An aspartate just past the end of a helix sits at the center of this site on a histidine triad (HIT) family protein. On one side lie the helix's small hydrophobic residues, and on the other a loop carrying a phenylalanine and two more acidic side chains. The binder is a 116-residue nanobody. All structures here are modeled, so read every effect on binding as a prediction rather than a measurement.

Target sequence: MAEDCIFCRIVAGDIPGRIVAETDHAVAFLDANPLAPGHTLVVPREHYARLDEIPSDEAADLFGAVHDITDSVEAAVDADAVSIGINDGEAAGQEVPHTHVHLVPRFEGDGGGPFHAINPNSEQPSDAELDEIADAIRDA

Starting nanobody: QLQLVESGGGLVQAGGSMRLSCAASGTFKLVSMGWHRQAPGKQRELVAKIVFSLPVYDDSVKGRFTISRDNTKNTVYLQMNSLKVEDTAVYYCAALDISNPRYKYWGQGTQVTVSS

The two are predicted to dock like this:
Amino acid sequence: MAEDCIFCRIVAGDIPGRIVAETDHAVAFLDANPLAPGHTLVVPREHYARLDEIPSDEAADLFGAVHDITDSVEAAVDADAVSIGINDGEAAGQEVPHTHVHLVPRFEGDGGGPFHAINPNSEQPSDAELDEIADAIRDA
Amino acid sequence: QLQLVESGGGLVQAGGSMRLSCAASGTFKLVSMGWHRQAPGKQRELVAKIVFSLPVYDDSVKGRFTISRDNTKNTVYLQMNSLKVEDTAVYYCAALDISNPRYKYWGQGTQVTVSS
């Protein structure tokens, strides 16, 4: 399974990748089909398809790597901002079943949308529904 | 040390066109080249830049200005069409060297004046 994963192969050095940073549990490399100059992926070294499969200490290291490299990515390409996100699951558009954090450099007027544009016409829950949802999340 | 040499400014009537040029000295590889402008009493603001091959425009100039880059000469050009009085400013060339992208180099500035 990991042998068929393109990200595992990049991490292992089995195929070429433009690695820009490494930590104990994470590797950062350029997206081969970038949305913008400097589009970077940060992935766990081990093969985890979904975010909740990552052990807590490895997840902390992964997000620490994201934190540490974001400014360097932005500076290196003269970006105005960075969009940071994860498509976690097929319904969110995950195409490679290995968790990857996108760092997408943004430029003024680039025509891209913000994170909240995912479903801009969603109906708003009532206060009671919000309370129930919050309780459900805490009890899960 | 990177030096930027601007040319092409001056006086033009509203609705007219003007072309700015900026050449970078030496053999530096540049992340980006472009222009900012500063009108009287205003802060210096981005007009347009080209990041590697990606052009970036402020919304106020989009569709009227075109930035282009000749990498063989380390030169950037700004074609300014349909000029408005509001475009009157000192235009500063800016560039980022790939070896030090956190430091922005600036030209001396060139005055662009758009008369009604």

Numbering runs sequentially along each chain, not by an antibody scheme. The central aspartate is target Asp78, met by binder Ser32, Lys49 and Leu96. The nanobody's CDR3 loop lies against the helix, while CDR2 covers target Pro37 and Phe107. Each candidate edits the template, meaning the best nanobody so far.

## Candidate 1: Pro101→Val / Lys104→Arg

In CDR3, Pro101 rests on target Ala75 and Ala76, while Lys104 only grazes target Asp78. Predicted binding is stronger, and both edits enter the template. Val101 keeps the alanine contacts and Arg104 forms a salt bridge with Asp78, though binder Val51 loses touch with target Val77. The bridge may help, but neither edit is tested alone.

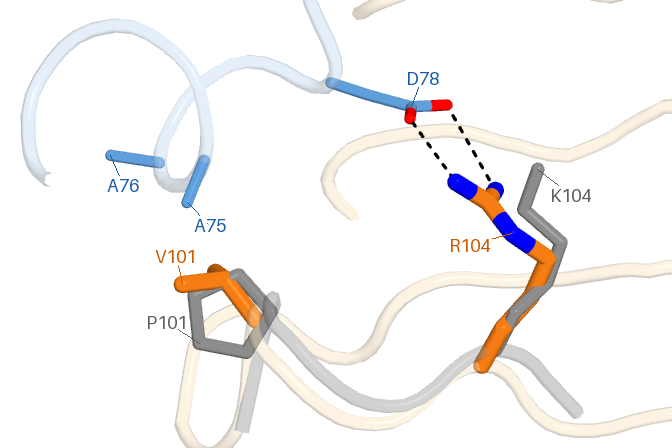
Pro101→Val / Lys104→Arg beside target Ala75, Ala76 and Asp78, with old side chains gray, new ones orange and target residues blue. These views use one predicted model apiece and draw its polar contacts as dashes; the text goes by what most predictions agree on, which may be fewer bonds.

## Candidate 2: Val51→Asn / Arg102→Asn

Val51 in CDR2 touches target Phe107. Arg102 in CDR3 pairs with target Asp71, hydrogen-bonds to Ser72 and leans on Ala75. Predicted binding is far weaker, and no reliable pose emerges. Putting an amide against an aromatic ring and removing a salt bridge could each be costly.

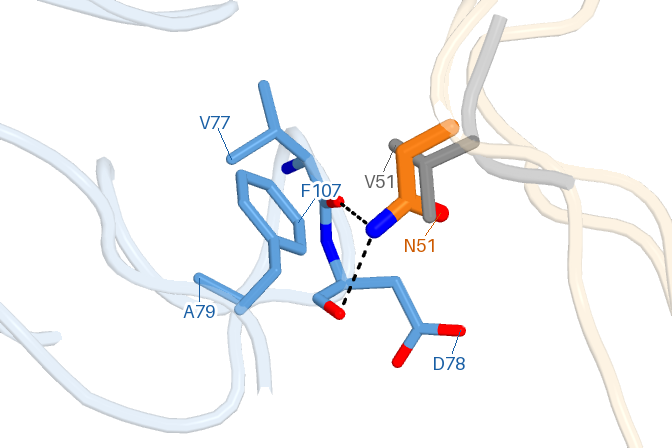
Val51→Asn near target Val77, Asp78, Ala79 and Phe107.

## Candidate 3: Val56→Leu / Arg104→Lys

Val56 in CDR2 lies against target Phe107 and Glu108, and Arg104 bridges to target Asp78. Predicted binding is essentially unchanged, so the template stays. Leu56 keeps Phe107 and trades Glu108 for target Asp110, while Lys104 gives up the bridge. Either both edits matter little or their effects cancel.

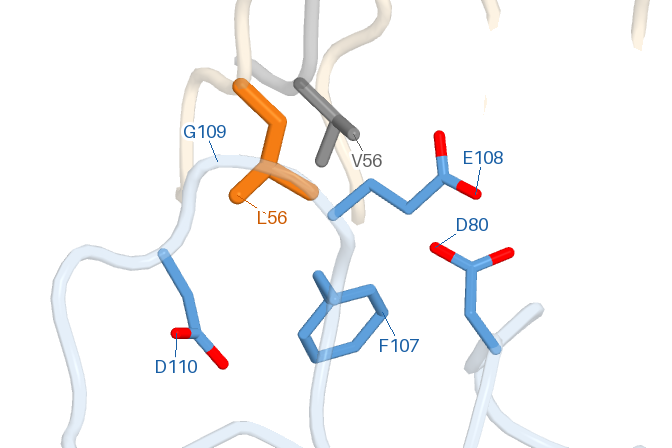
Val56→Leu beside target Asp80 and the loop from Phe107 to Asp110.

## Candidate 4: Leu96→Ala / Arg104→Lys

Both CDR3 residues meet target Asp78, Leu96 by packing and Arg104 by charge. The result is much weaker predicted binding, with no dependable placement of the nanobody. Since Lys104 is tolerated in candidate 3, suspicion falls on Ala96, whose methyl group may leave a gap beside the aspartate.

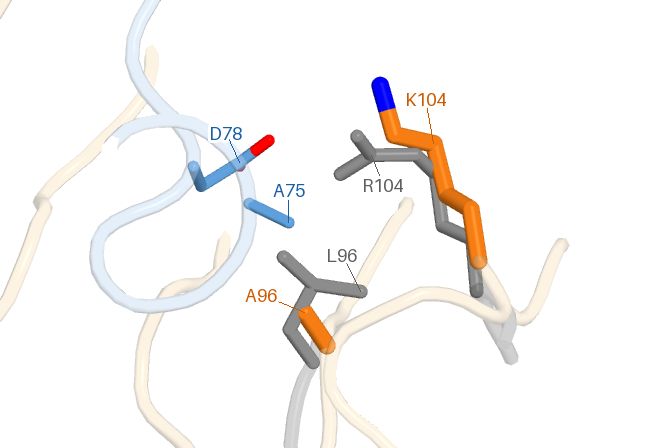
Leu96→Ala / Arg104→Lys with target Ala75 and Asp78.

## Candidate 5: Leu96→Arg / Arg104→Lys

The same two neighbors of target Asp78 change, now with a positive charge at position 96. Predicted binding comes out weaker. Arg96 both packs and pairs with Asp78, while Lys104 makes no lasting contact. A new salt bridge is thus no guarantee of a gain: the broad guanidinium group may fit poorly here, or fail to replace the bridge from Arg104.

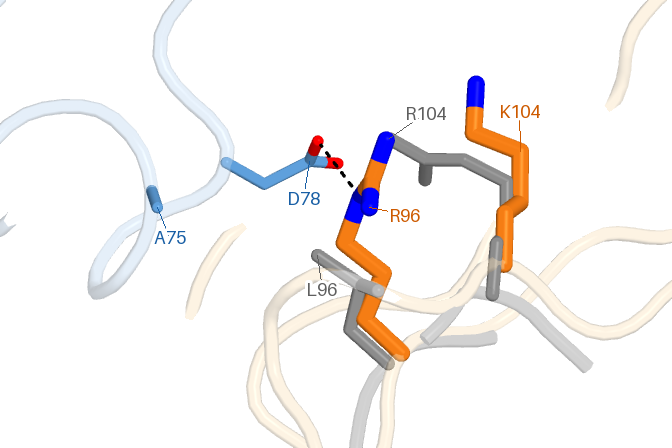
Leu96→Arg / Arg104→Lys with target Ala75 and Asp78.

## Candidate 6: Val56→Leu / Asp58→Arg

In CDR2, Val56 touches target Phe107 and Glu108, and Asp58 holds its negative charge close to that same glutamate. Predicted binding becomes far stronger, and the template takes both edits.

Arg58 forms a salt bridge with Glu108, and Leu56 contacts target Phe107 and Asp110. Binder Leu46 also settles against Glu108, and binder Val51 reaches target Pro37. Because Leu56 brings no evident gain in candidate 3, the likelier cause is the charge reversal, which turns a repulsion into an attraction.

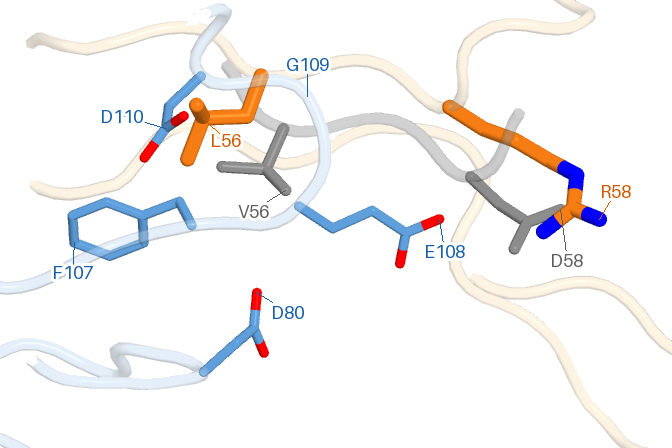
Val56→Leu / Asp58→Arg beside target Asp80 and the loop from Phe107 to Asp110.

## Candidate 7: Leu54→Ala / Tyr57→His

Leu54 in CDR2 covers target Pro37 and Phe107, whereas Tyr57 only brushes target Glu108 and Gly109. This pair makes predicted binding much weaker. Ala54 has no stable contact, and His57 stays as peripheral as the tyrosine. Lost hydrophobic packing is the simplest explanation, although a structural role for Tyr57 cannot be excluded.

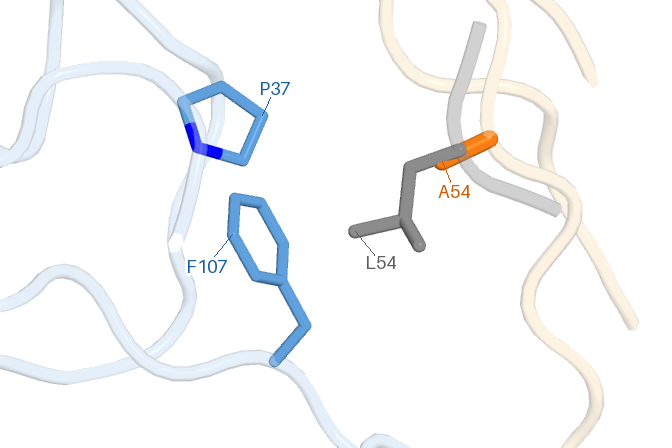
Leu54→Ala near target Pro37 and Phe107.

## Candidate 8: Arg58→Tyr / Val101→Leu

Arg58 pairs with target Glu108, and Val101 sits on target Ala75 and Ala76. Predicted binding is far weaker than the template's. Tyr58 touches Glu108 but cannot balance its charge, and Leu101 retains only Ala76. Binder Arg102 loses its bridge to target Asp71, and the packing recently gained by binder Leu46 and Val51 disappears. Both ends of the interface seem to suffer, so either edit could be responsible.

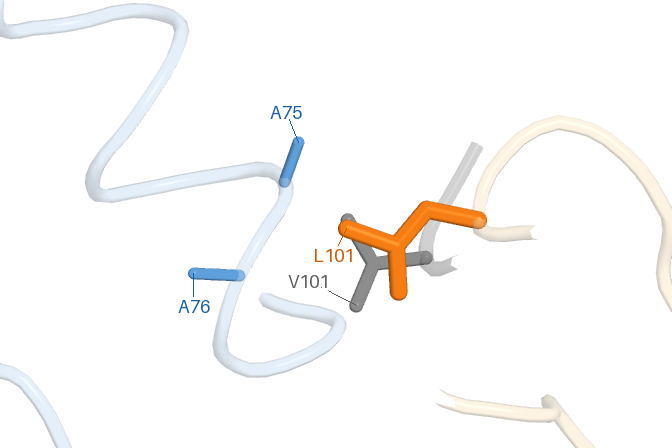
Val101→Leu against target Ala75 and Ala76.

## Candidate 9: Lys49→Glu / Arg58→Asn

Lys49 in CDR2 holds target Asp78 through a salt bridge and a hydrogen bond to its backbone, while Arg58 pairs with target Glu108. Much weaker predicted binding follows, without a trustworthy pose. Removing two positive charges and adding a negative one probably sets the binder against this acidic surface.

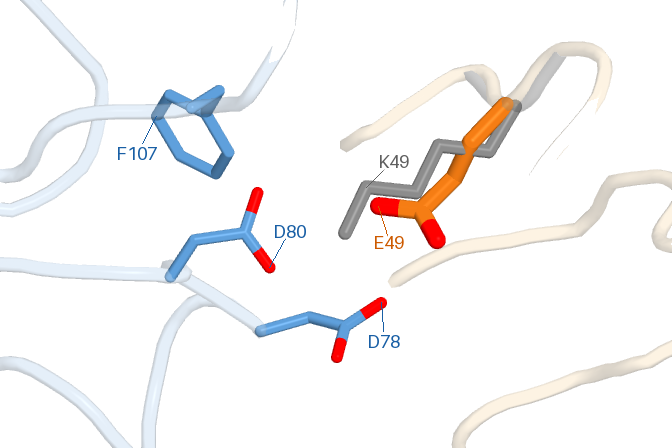
Lys49→Glu, laid onto the template's pose, near target Asp78, Asp80 and Phe107.

## Candidate 10: Leu56→Val / Arg58→Asp / Ser99→Arg

Leu56 touches target Phe107 and Asp110, Arg58 bridges to target Glu108, and Ser99 in CDR3 has no regular partner. Here predicted binding is far weaker. Val56 resumes its earlier contacts, Asp58 again faces a like charge, and binder Leu46 and Val51 lose their added packing. Arg99 finds no steady contact, suggesting that positive charge must be well placed to help.

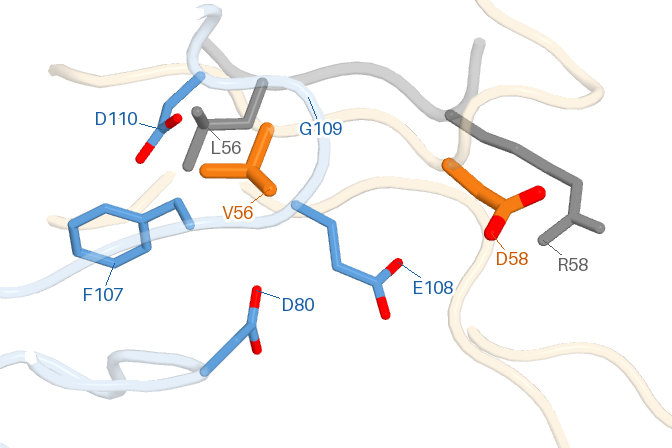
Leu56→Val / Arg58→Asp beside target Asp80 and the loop from Phe107 to Asp110.

## Candidate 11: Leu30→Phe / Leu96→Lys / Asp97→Ile

Leu96 lies against target Asp78, while Leu30 in CDR1 and Asp97 in CDR3 make no sustained target contact. Together the edits give stronger predicted binding, and all three carry forward.

Lys96 keeps the packing and adds a salt bridge to Asp78, this time with binder Arg104 still present. Phe30 and Ile97 remain off the interface, but they could alter loop shape, and losing Asp97 removes a negative charge from a binder facing an acidic site. The credit cannot be divided.

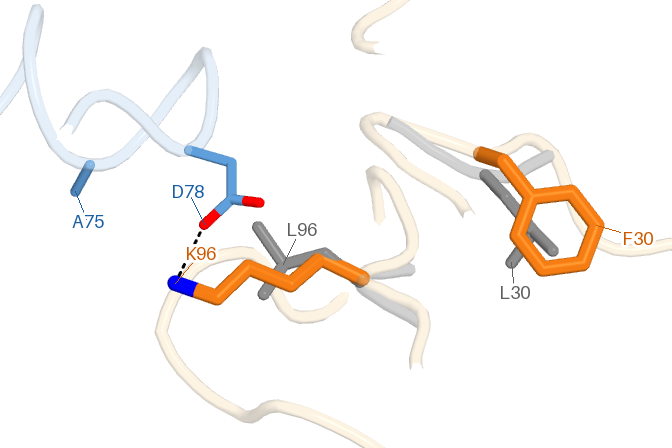
Leu96→Lys / Leu30→Phe with target Ala75 and Asp78.

## Candidate 12: Leu56→Arg / Tyr57→Phe

Leu56 rests on target Phe107 and Asp110, and Tyr57 skims target Glu108 and Gly109. Predicted binding turns much weaker. Arg56 touches only Phe107, forming no salt bridge, and Phe57 remains marginal. Binder Leu46, Val51 and Leu54 each lose packing, although binder Lys49 gains a bridge to target Asp80. Arginine may disturb the hydrophobic cluster, or the missing tyrosine hydroxyl may matter.

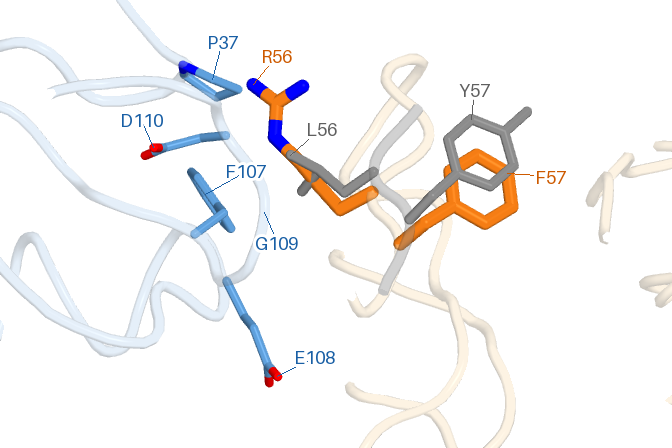
Leu56→Arg / Tyr57→Phe near target Pro37 and the loop from Phe107 to Asp110.

## Candidate 13: Val51→Pro / Tyr57→Arg

Val51 now nestles among target Pro37, Val77 and Phe107, with Tyr57 at the edge of target Glu108 and Gly109. The edits leave predicted binding far weaker. The nanobody shifts, Pro51 keeps only Phe107, and Arg57 has no persistent partner. Binder Leu46, Phe52 and Leu56 also lose contacts, despite gains by Lys49 and Arg102. Proline, which restricts the backbone and lacks an amide hydrogen, may distort CDR2, though Arg57 could contribute.

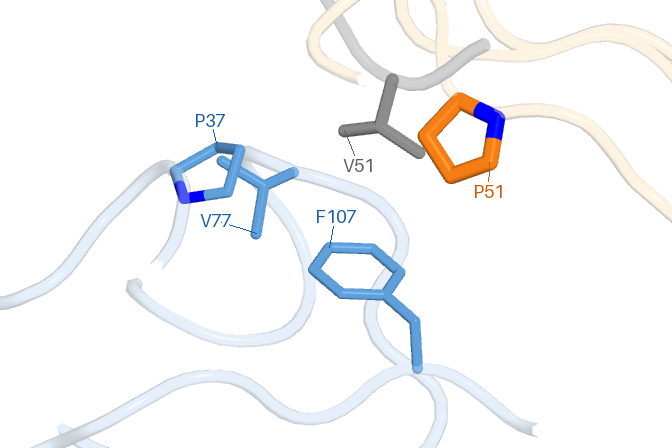
Val51→Pro among target Pro37, Val77 and Phe107.

## Candidate 14: Val31→Leu / Phe52→Ile

Val31 in CDR1 and Phe52 in CDR2 both press on target Val77. Predicted binding is much weaker with these replacements. In an altered pose, Leu31 moves to target Ala76 and Asp78, and Ile52 loses steady contact. New contacts form elsewhere, but binder Val51 and Leu54 leave target Phe107. Since both edits preserve hydrophobicity, shape appears to matter around Val77.

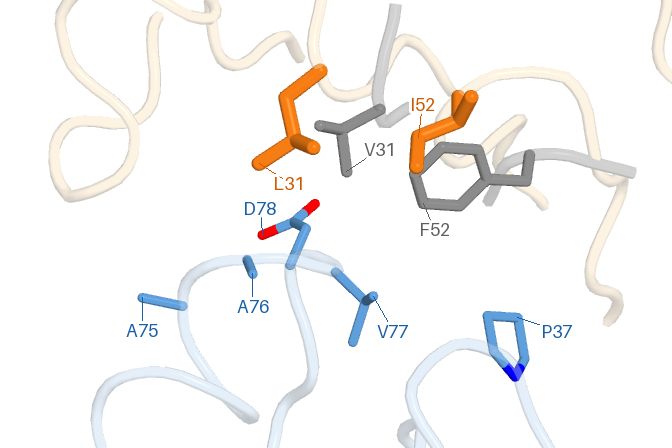
Val31→Leu / Phe52→Ile near target Pro37 and the stretch from Ala75 to Asp78.

## Candidate 15: Ser32→Thr / Val51→Ile

Ser32 in CDR1 hydrogen-bonds to target Asp78, and Val51 contacts target Pro37, Val77 and Phe107. Each edit adds just one carbon. Predicted binding proves far weaker, and the pose is too uncertain to read contacts from. One or both positions probably lack room for a larger side chain.

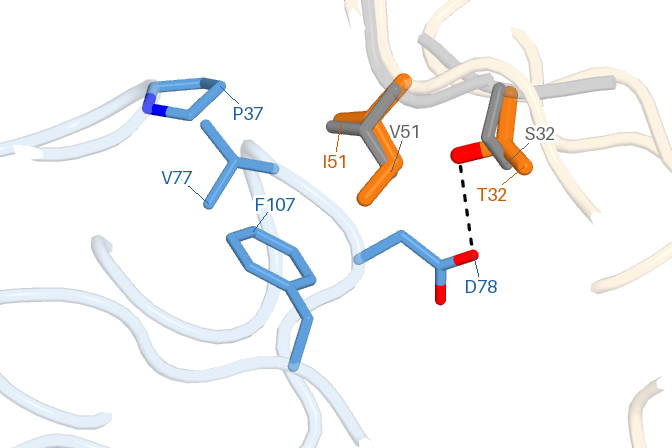
Ser32→Thr / Val51→Ile with target Pro37, Val77, Asp78 and Phe107.

## Candidate 16: Lys96→Leu / Val101→Pro

Lys96 packs and pairs with target Asp78, and Val101 touches target Ala75 and Ala76. Restoring both starting residues leaves predicted binding about the same, and the template is kept. Leu96 packs without a bridge, and Pro101 touches only Ala76. The contacts do not explain why these losses cost so little, which cautions against crediting Lys96 alone for candidate 11.

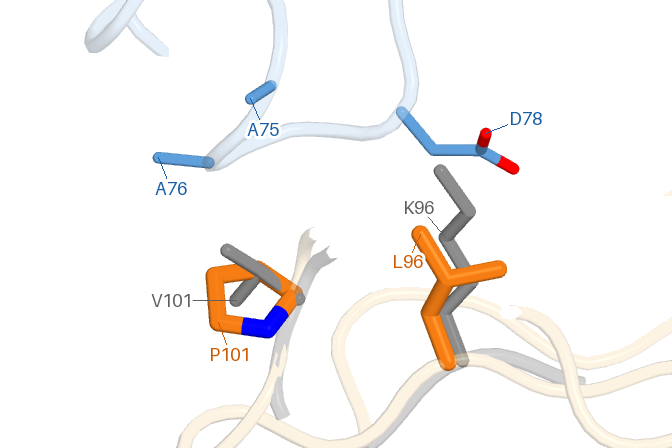
Lys96→Leu / Val101→Pro beside target Ala75, Ala76 and Asp78.

## The resulting design

Candidate 11 is the best overall, with far stronger predicted binding than the start and a confidently modeled interface. It carries Leu30→Phe / Val56→Leu / Asp58→Arg / Leu96→Lys / Asp97→Ile / Pro101→Val / Lys104→Arg.

Final nanobody: QLQLVESGGGLVQAGGSMRLSCAASGTFKFVSMGWHRQAPGKQRELVAKIVFSLPLYRDSVKGRFTISRDNTKNTVYLQMNSLKVEDTAVYYCAAKIISNVRYRYWGQGTQVTVSS

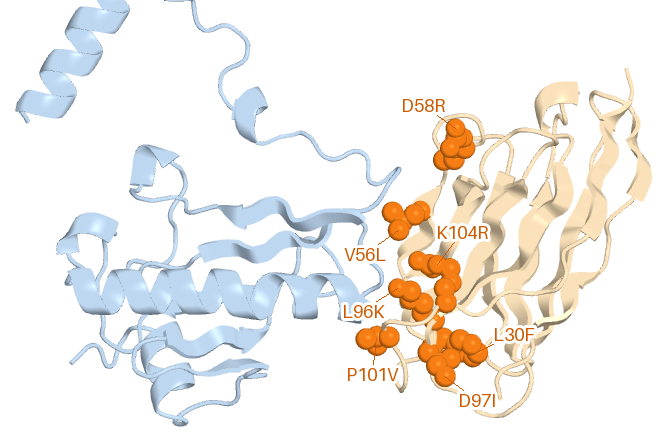
The whole final complex, with the target pale blue, the binder pale orange and side chains that differ from the start as orange spheres.

## What this target wants

The predictions favor positive charges placed directly against the target's acids. The clearest case is binder Arg58 opposite target Glu108. They also favor keeping binder Lys49 and a small, hydrogen-bonding Ser32 at target Asp78, and binder Arg102 at target Asp71. The binder has more freedom elsewhere in CDR3, with leucine or lysine at 96, valine or proline at 101, and arginine or lysine at 104.

Around target Pro37, Val77 and Phe107, the predictions favor closely fitted hydrophobic side chains: binder Val31, Val51, Phe52, Leu54 and Leu56. Although grouped edits leave individual causes uncertain, the models argue against acidic residues at binder positions 49 and 58, alanine at 54 or 96, and arginine at 56 or 96. They also discourage replacing Tyr57 or reshaping Val51 and its hydrophobic neighbors, even with substitutions that look conservative.